Biochemist: What is the target?

Structural biologist: It is RelE, an addiction module toxin from an unclassified Pedobacter, possibly just one domain of it. The site spans helices and a strand near the N-terminus.

Biochemist: The target sequence is MFVLKPTNQFNKDVRLMKKHSTKNADFIKDFLFKLEIDGAVGIEKKYRPHKLIGNYNNNWEAHIKPDLLIIWFEVTEEREKILLRVGTHSDLF

The starting binder, a nanobody numbered sequentially along its chain, is QVQLVESGGGLVQAGGSLRLSCAASRRVRDALTMAWFRQAPGKEREFVAKINVLFDDTTYGDSVKGRFTISRDNAEYLVYLQMDSLKPEDTAVYYCAASKLLRPPNRVEDFSYWGQGTQVTVSS

Predicted structure:
């Protein structure tokens, strides 16, 4: 199992999503549960997990839905994942 | 040093209510799940209820469903256990616990932080 560490911004992103779409909040929760158990390697191909390039080295992105993105940082020595952002493309970029 | 502090225990008659509180220190505030366990005399510590801090999802032990409610105060780092319709079988030491996991199993070994407990006694 892996330890998930949400940032303050990630907590705000989740709170906003809970208010806007309870269905999307449930999708985020289900994804986080899988990420906790299996880590990035165990994430299904349909989520299109990949590393971000450039200044975001070790930052990963996955598509919970086509326009519902999650970004996290891998802390390999600690089996930890720092949860950075979650939201639509327009919310994050 | 104790990182979780329970309060609100006491003596109550069957059918009565109590509200337990658990205060978390700053060092426990990275936990993602808060829980209550209880231990009756001569029995193993058993799961009562848990709440995750991201989604406020709750899970209850079968023996307390419909009678107990777990909740929390985000701003004060407090977790509560509202216990209604109390029975003599609810007599136990109640422990607050915390886990860094978002959805830990309901087992003692999956919780890393523990309070010292507060006694609840339900008289018939």
């Amino acid at each position: 199992m892996f330890v998930l560490k949400p940032t303050n911004q990630f907590n705000k992103d989740v709170r906003l999503m809970k208010k806007h779409s309870t269905k999307n909040a449930d999708f985020i929760k289900d994804f986080l549960f899988k990420l906790e158990i299996d880590g990035a390697v165990g994430i299904e191909k349909k989520y299109r997990p990949h590393k971000l390039i450039g200044n975001y080295n070790n930052n990963w992105e996955a598509h919970i839905k086509p326009d519902l993105l999650i970004i996290w940082f891998e802390v390999t020595e600690e089996r930890e994942k720092i949860l950075l952002r979650v939201g639509t493309h327009s919310d994050l970029f | 040093q104790v990182q979780l502090v329970e309060s609100g225990g006491g003596l109550v008659q069957a059918g009565g209510s109590l509200r337990l509180s658990c205060a978390a220190s700053r060092r426990v505030r990275d936990a993602l799940t808060m829980a209550w366990f209880r231990q009756a005399p001569g029995k193993e510590r058993e799961f009562v209820a848990k709440i995750n801090v991201l989604f406020d999802d709750t899970t209850y032990g079968d023996s307390v469903k419909g009678r107990f409610t777990i909740s929390r105060d985000n701003a004060e780092y407090l977790v509560y256990l509202q216990m209604d319709s109390l029975k003599p079988e609810d007599t136990a030491v109640y422990y607050c616990a915390a886990s860094k996991l978002l959805r830990p199993p309901n087992r003692v070994e999956d919780f890393s932080y523990w309070g010292q407990g507060t006694q609840v006694t339900v008289s018939s």

Where do they meet?

Structural biologist: All structures and binding effects here come from computation, not measurement. The binder's CDR1 lies against the target's Leu4 and Pro6. CDR2 reaches Pro6 and the helical Val14, Lys18, Ile28, Lys29 and Leu32, while CDR3 meets Met1, Val3, Leu32, Phe33 and Glu36.

Biochemist: The first candidate mutates the binder's leucine 54 to lysine and leucine 101 to phenylalanine. Stronger or weaker?

Structural biologist: Far weaker in the prediction, with no reliable binding mode. Originally, Leu54 in CDR2 touches the target's Pro6, and Leu101 in CDR3 touches Met1 and Glu36. Lysine probably suits the nonpolar proline poorly, though either mutation could be responsible.

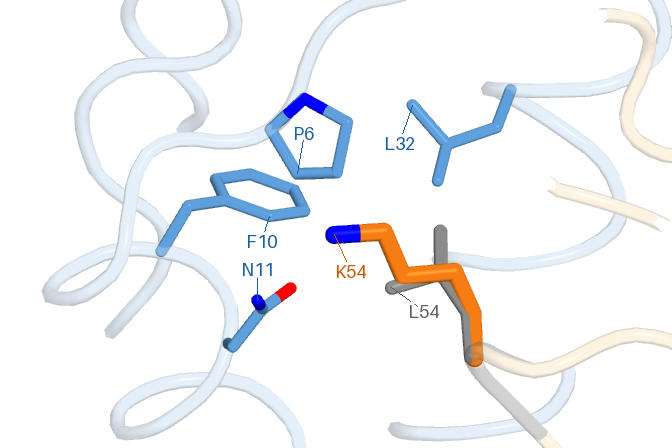
Leucine 54 to lysine, overlaid on the earlier pose near Pro6 and Phe10, with the old side chain gray, the new orange and target residues blue. In every panel, a dashed line is a polar contact in that particular model; the text counts only contacts that most of the models share.

Biochemist: Do aspartate 57 to asparagine and leucine 102 to glutamate strengthen or weaken binding?

Structural biologist: They are predicted to weaken it greatly, leaving the pose uncertain. Asparagine cannot keep Asp57's salt bridge to the target's Lys29. Leu102 touches the target's Leu32 and hydrogen-bonds through its backbone to Glu36, which might repel a glutamate.

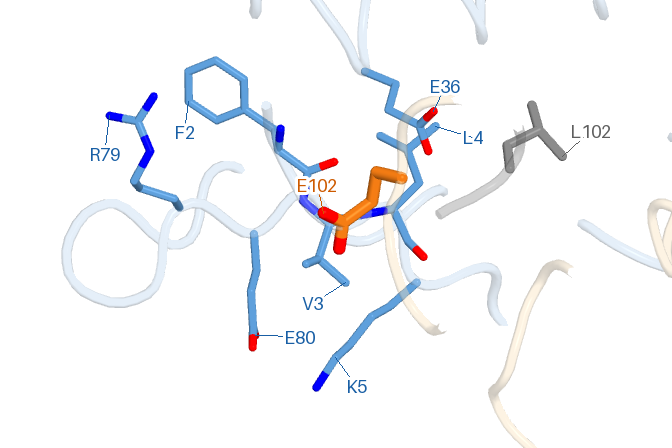
Leucine 102 to glutamate, overlaid on the earlier pose near the target's Leu4 and Glu36.

Biochemist: Do leucine 54 to isoleucine, asparagine 106 to serine and aspartate 110 to glycine reduce affinity?

Structural biologist: No, predicted affinity seems steady, so the starting design stays. Ile54 adds the target's Val14 to its Pro6 contact, but Asp56 loses a salt bridge to Lys18, and other packing loosens. Neither CDR3 position makes lasting target contact.

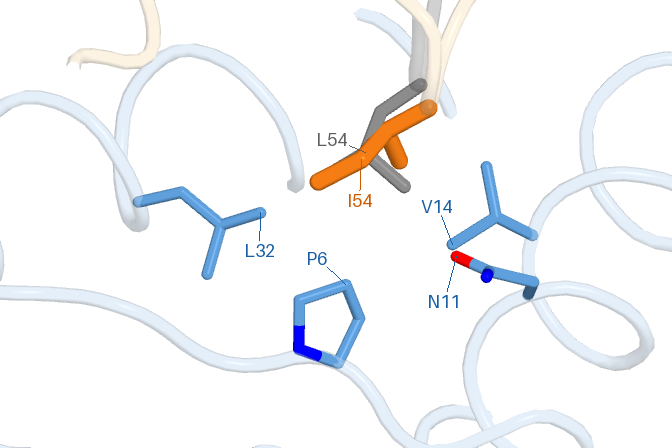
Leucine 54 to isoleucine, with the target's Pro6 and Val14.

Biochemist: Are leucine 54 to glutamate and leucine 102 to valine a gain in affinity?

Structural biologist: No, computed affinity falls sharply, and no dependable pose emerges. Both leucines make nonpolar contacts. Glutamate brings charge beside the target's Pro6, and the shorter valine may not reach the target's Leu32.

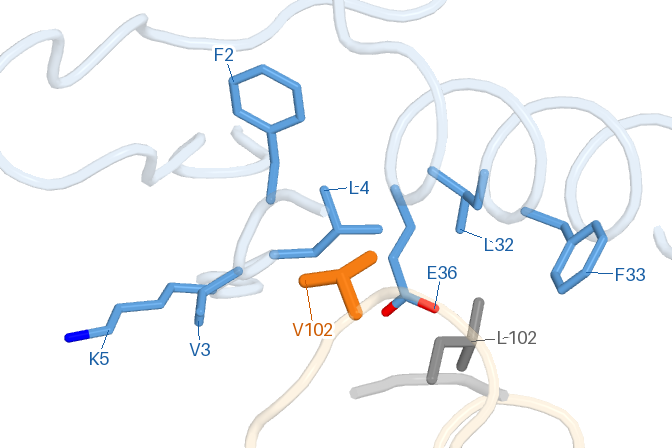
Leucine 102 to valine, overlaid on the earlier pose near the target's Leu32 and Phe33.

Biochemist: With threonine 33 to isoleucine and leucine 54 to isoleucine, is the binder stronger or weaker?

Structural biologist: Stronger, as modelled, and this becomes the best design so far. Ile54 again reaches the target's Pro6 and Val14. The binder's Asp30 gains a salt bridge to Lys5 and Phe55 gains Ala25, although some contacts go, including Asp56's bridge. Position 33 in CDR1 stays off the target, so any contribution is probably indirect.

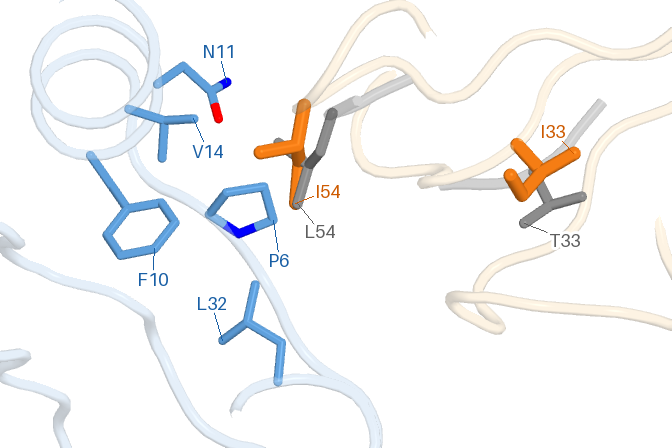
Threonine 33 and leucine 54 to isoleucine, with the target's Pro6 and Val14.

Biochemist: Building on that, do phenylalanine 55 to leucine and arginine 103 to isoleucine strengthen or weaken binding?

Structural biologist: They are predicted to weaken it, and are dropped. The Phe55 ring in CDR2 spans the target's Val14, Ala25, Ile28, Lys29 and Leu32; leucine retains only Ala25 and Lys29, plus the backbone hydrogen bond to Lys18. Ile103 keeps Phe33 and adds Glu36 and Ile37, apparently without making up the loss.

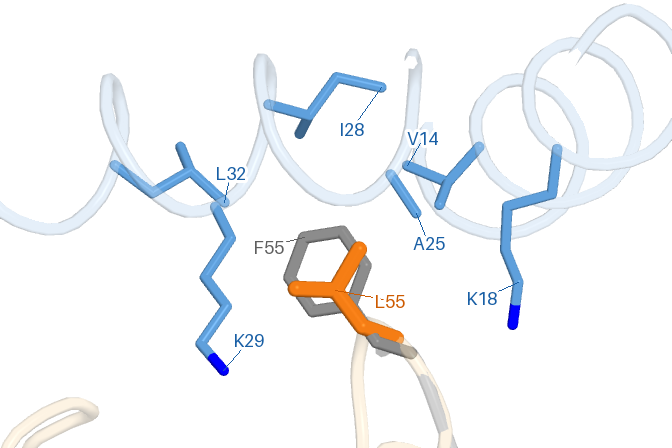
Phenylalanine 55 to leucine, with the target's Val14, Ile28 and Leu32.

Biochemist: Do serine 99 to threonine, proline 105 to tyrosine and asparagine 106 to serine reduce affinity?

Structural biologist: Yes, computed affinity seems to decrease. None of these CDR3 positions holds onto the target before or after, so contacts do not explain it.

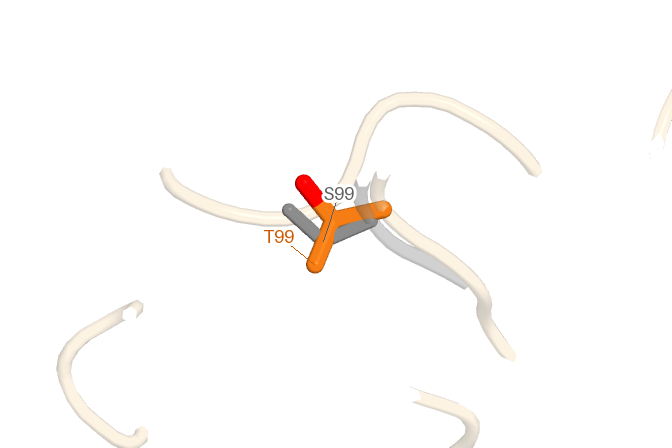
Serine 99 to threonine, with no target residue close enough to draw.

Biochemist: Are phenylalanine 55 to isoleucine and aspartate 57 to glutamine a gain?

Structural biologist: No, they greatly reduce predicted affinity, and the binder finds no convincing position. The pair removes both the broad ring and the charge facing the target's Lys29, plausibly costing CDR2 two anchors.

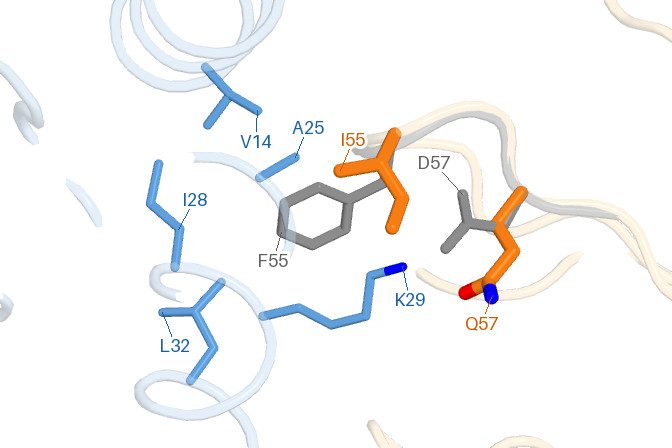
Phenylalanine 55 to isoleucine and aspartate 57 to glutamine, overlaid on the earlier pose near the target's Ile28 and Lys29.

Biochemist: Take aspartate 57 to alanine, leucine 102 to methionine and arginine 103 to tyrosine. Stronger or weaker?

Structural biologist: Far weaker by prediction, with no trustworthy pose. Alanine cannot pair with the target's Lys29, and the other mutations replace both residues resting against its Phe33. Their effects cannot be separated.

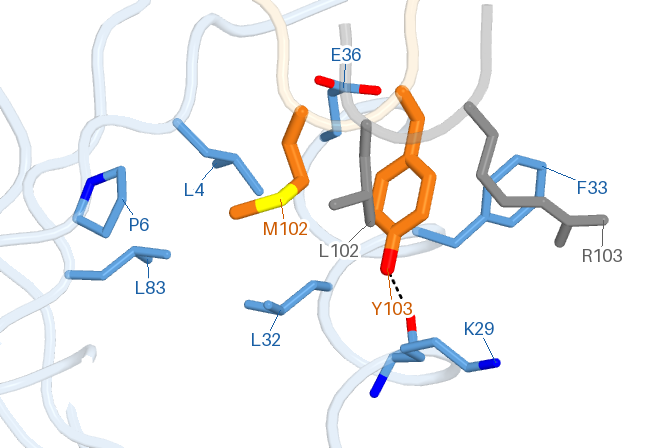
Leucine 102 to methionine and arginine 103 to tyrosine, with the target's Leu32, Phe33 and Glu36.

Biochemist: Do phenylalanine 55 to leucine and arginine 103 to threonine strengthen or weaken binding?

Structural biologist: They are expected to weaken it. Thr103 trades the target's Phe33 for Met1, Ile37 and hydrogen bonds to Glu36, and Asp30 loses its bridge to Lys5. Leu55 again misses the target's Val14 and Leu32, suggesting that the ring's reach matters.

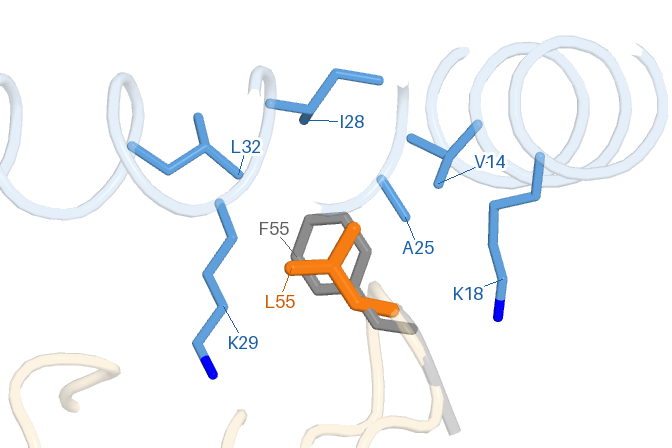
Phenylalanine 55 to leucine, with the target's Val14, Lys29 and Leu32.

Biochemist: Do aspartate 57 to glutamate, leucine 101 to histidine and arginine 103 to isoleucine reduce affinity?

Structural biologist: No, modelled affinity holds about level, and the best design so far stands. Glu57 keeps the bridge to the target's Lys29 but approaches Asp26, a like charge. Where Leu101 only grazes Met1 and Glu36, histidine contacts both, plus Val3, and hydrogen-bonds to Phe2's backbone. Ile103 keeps Phe33 and adds Ile37. Gains and costs may cancel.

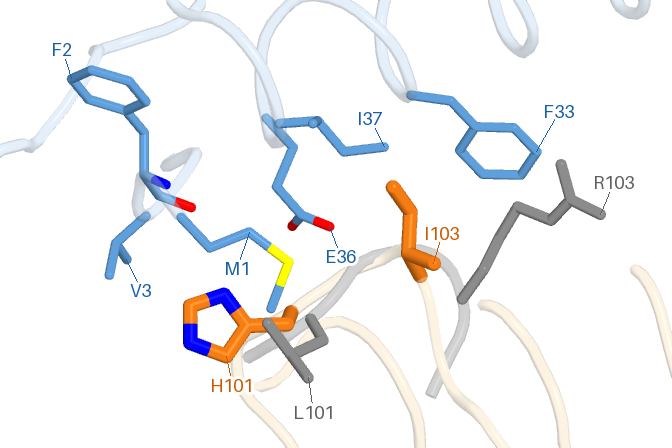
Leucine 101 to histidine and arginine 103 to isoleucine, with the target's Met1, Phe2 and Phe33.

Biochemist: Are phenylalanine 55 to methionine and leucine 101 to glutamate a gain?

Structural biologist: No, predicted affinity drops steeply, with no settled pose. Flexible methionine may not fill the ring's space between the target's helices, and Glu101 could be repelled by the target's Glu36.

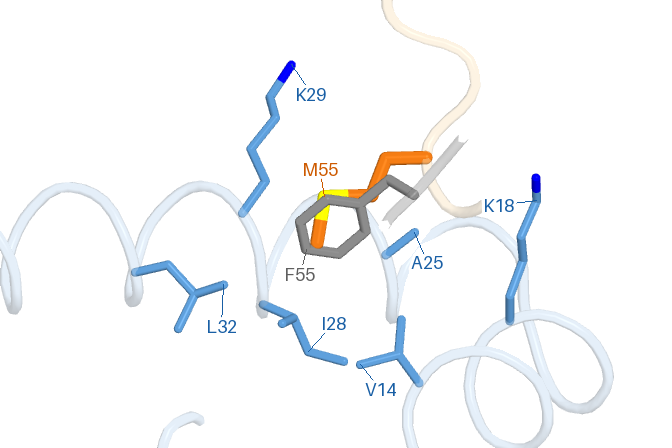
Phenylalanine 55 to methionine, with the target's Val14, Ile28 and Leu32.

Biochemist: Do isoleucine 54 to proline and leucine 101 to asparagine make a stronger or weaker binder?

Structural biologist: Weaker, as computed, even though Asp57 gains a bridge to the target's Lys18. Asn101 makes the same glancing contacts as leucine. Pro54 keeps Pro6 but loses Val14 and constrains the backbone, making it the likelier cause.

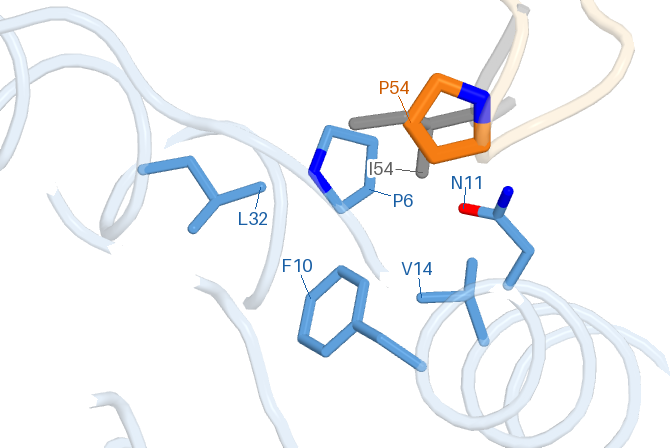
Isoleucine 54 to proline, with the target's Pro6 and Val14.

Biochemist: Do isoleucine 54 to serine, phenylalanine 55 to leucine and lysine 100 to arginine strengthen or weaken binding?

Structural biologist: They are predicted to weaken it severely, and the pose becomes unreliable. Lys100 only brushes the target's Val3 and Glu36, so I suspect the shrinking of both CDR2 side chains that cover Val14.

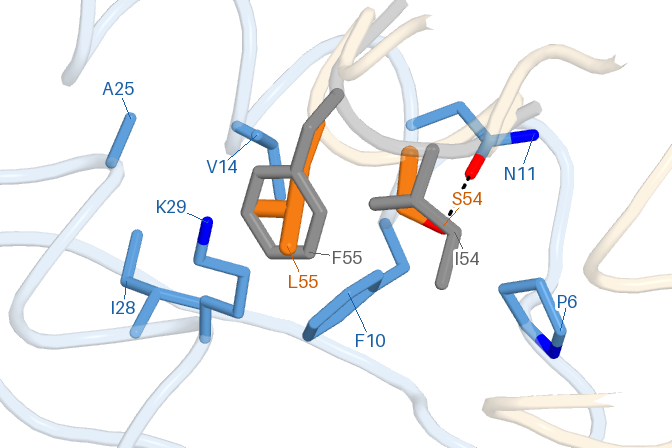
Isoleucine 54 to serine and phenylalanine 55 to leucine, with the target's Pro6, Val14 and Ile28.

Biochemist: Do proline 104 to valine, proline 105 to tyrosine and asparagine 106 to serine reduce affinity?

Structural biologist: No, predicted affinity seems to increase, making this the best design so far. None makes steady target contact, but Leu101 now settles against the target's Glu36, and Arg103's backbone hydrogen-bonds to it. Perhaps CDR3 is reshaped. The earlier, weaker candidate shares Tyr105 and Ser106, so the difference lies in gaining Val104, keeping Ser99, or both.

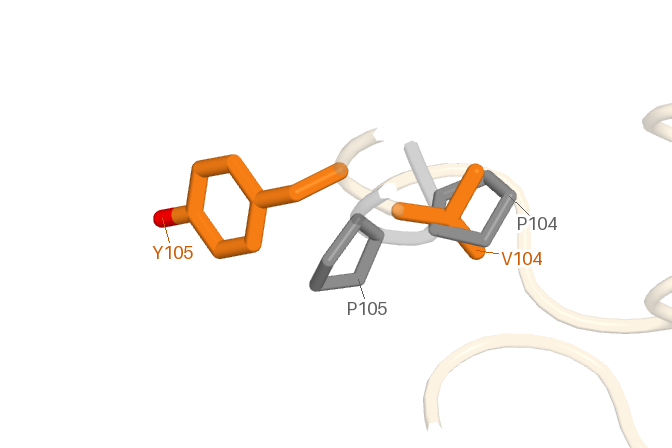
Proline 104 to valine and proline 105 to tyrosine, with no target residue close enough to draw.

Biochemist: On that design, are leucine 32 to tyrosine and leucine 102 to asparagine a gain?

Structural biologist: No, computed affinity is much lower, without a credible pose. The binder's Leu32 rests on the target's Pro6, where tyrosine may be too bulky. Polar asparagine probably cannot replace Leu102 against the target's Leu32 and Phe33.

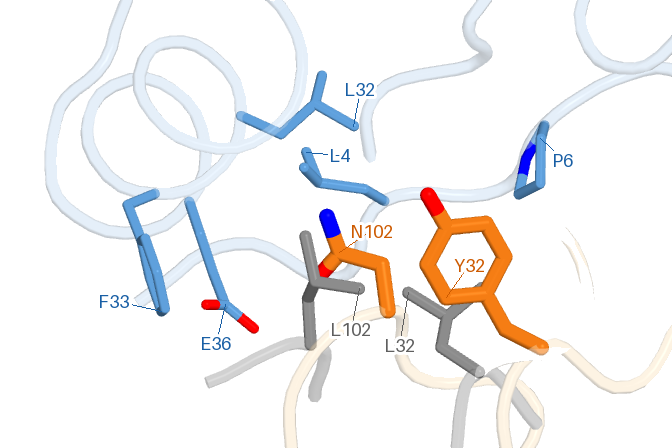
Leucine 32 to tyrosine and leucine 102 to asparagine, with the target's Pro6, Leu32 and Phe33.

Biochemist: What about methionine 34 to arginine and leucine 101 to arginine, stronger or weaker?

Structural biologist: Stronger in the model, so both join the best design so far. Position 101 shifts from the target's Glu36 to Met1, and Asp57 adds a bridge to Lys18. Position 34 stays off the target. Arg101's charge might suit the nearby Glu36, but no salt bridge appears, and neither mutation is tested alone.

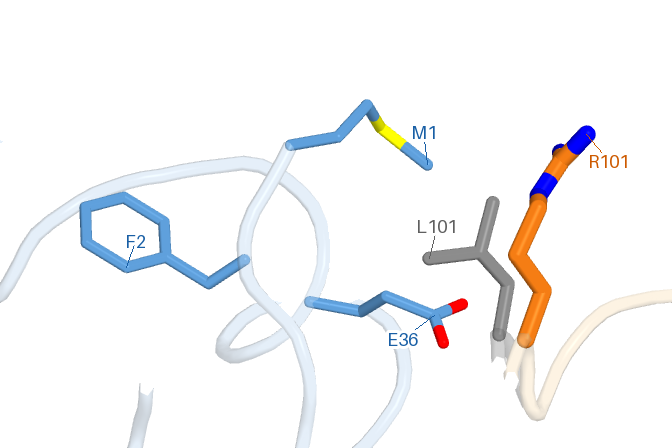
Leucine 101 to arginine, with the target's Met1, Phe2 and Glu36.

Biochemist: From there, do phenylalanine 55 to tyrosine and arginine 101 to lysine strengthen or weaken binding?

Structural biologist: They are predicted to weaken it greatly, leaving no well-defined pose. Tyrosine's hydroxyl may fit badly in the largely nonpolar space around the target's Val14, Ile28 and Leu32, while lysine may not reproduce arginine's contact with Met1.

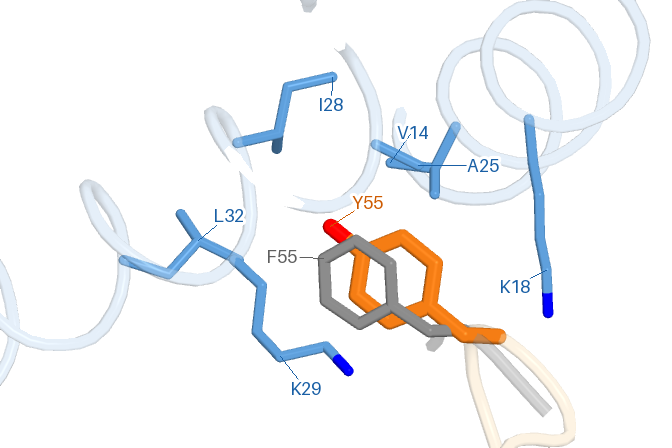
Phenylalanine 55 to tyrosine, overlaid on the earlier pose near the target's Val14, Ile28 and Leu32.

Biochemist: Which design comes out best overall?

Structural biologist: The one carrying Ile33, Arg34, Ile54, Arg101, Val104, Tyr105 and Ser106. It is predicted to bind far better than the start, with a confidently modelled interface. Its sequence is QVQLVESGGGLVQAGGSLRLSCAASRRVRDALIRAWFRQAPGKEREFVAKINVIFDDTTYGDSVKGRFTISRDNAEYLVYLQMDSLKPEDTAVYYCAASKRLRVYSRVEDFSYWGQGTQVTVSS

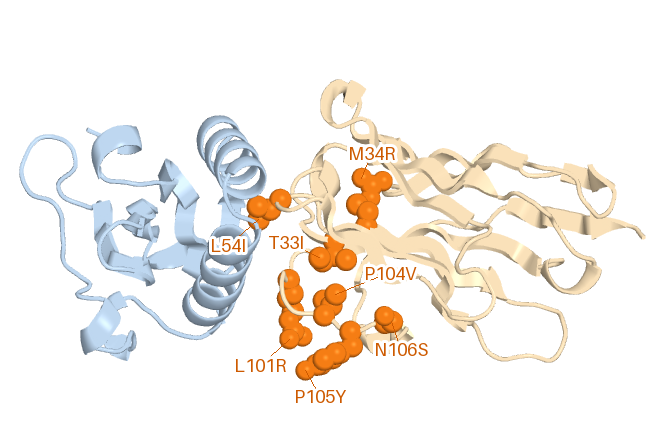
The final complex, with the target pale blue, the binder pale orange and side chains differing from the start as orange spheres.

Biochemist: So what does this target want from a binder?

Structural biologist: The predictions favor a hydrophobic center: phenylalanine at binder position 55 between the helices, isoleucine at 54 over Pro6 and Val14, leucine at 32 on Pro6, and leucine at 102 against the target's Leu32 and Phe33. Around it, they favor acidic residues at binder positions 30, facing Lys5, and 57, facing Lys18 and Lys29, with the backbone of 102 and 103 hydrogen-bonding to Glu36. Positions 101 and 103 seem more tolerant, with arginines against Met1 and Phe33 in the best design. Residues away from the target also appear to matter.

They disfavor replacing Phe55 or Leu102, putting a polar residue or proline at 54, and removing the charge at 57. Every candidate combines mutations, so each of these preferences remains an inference.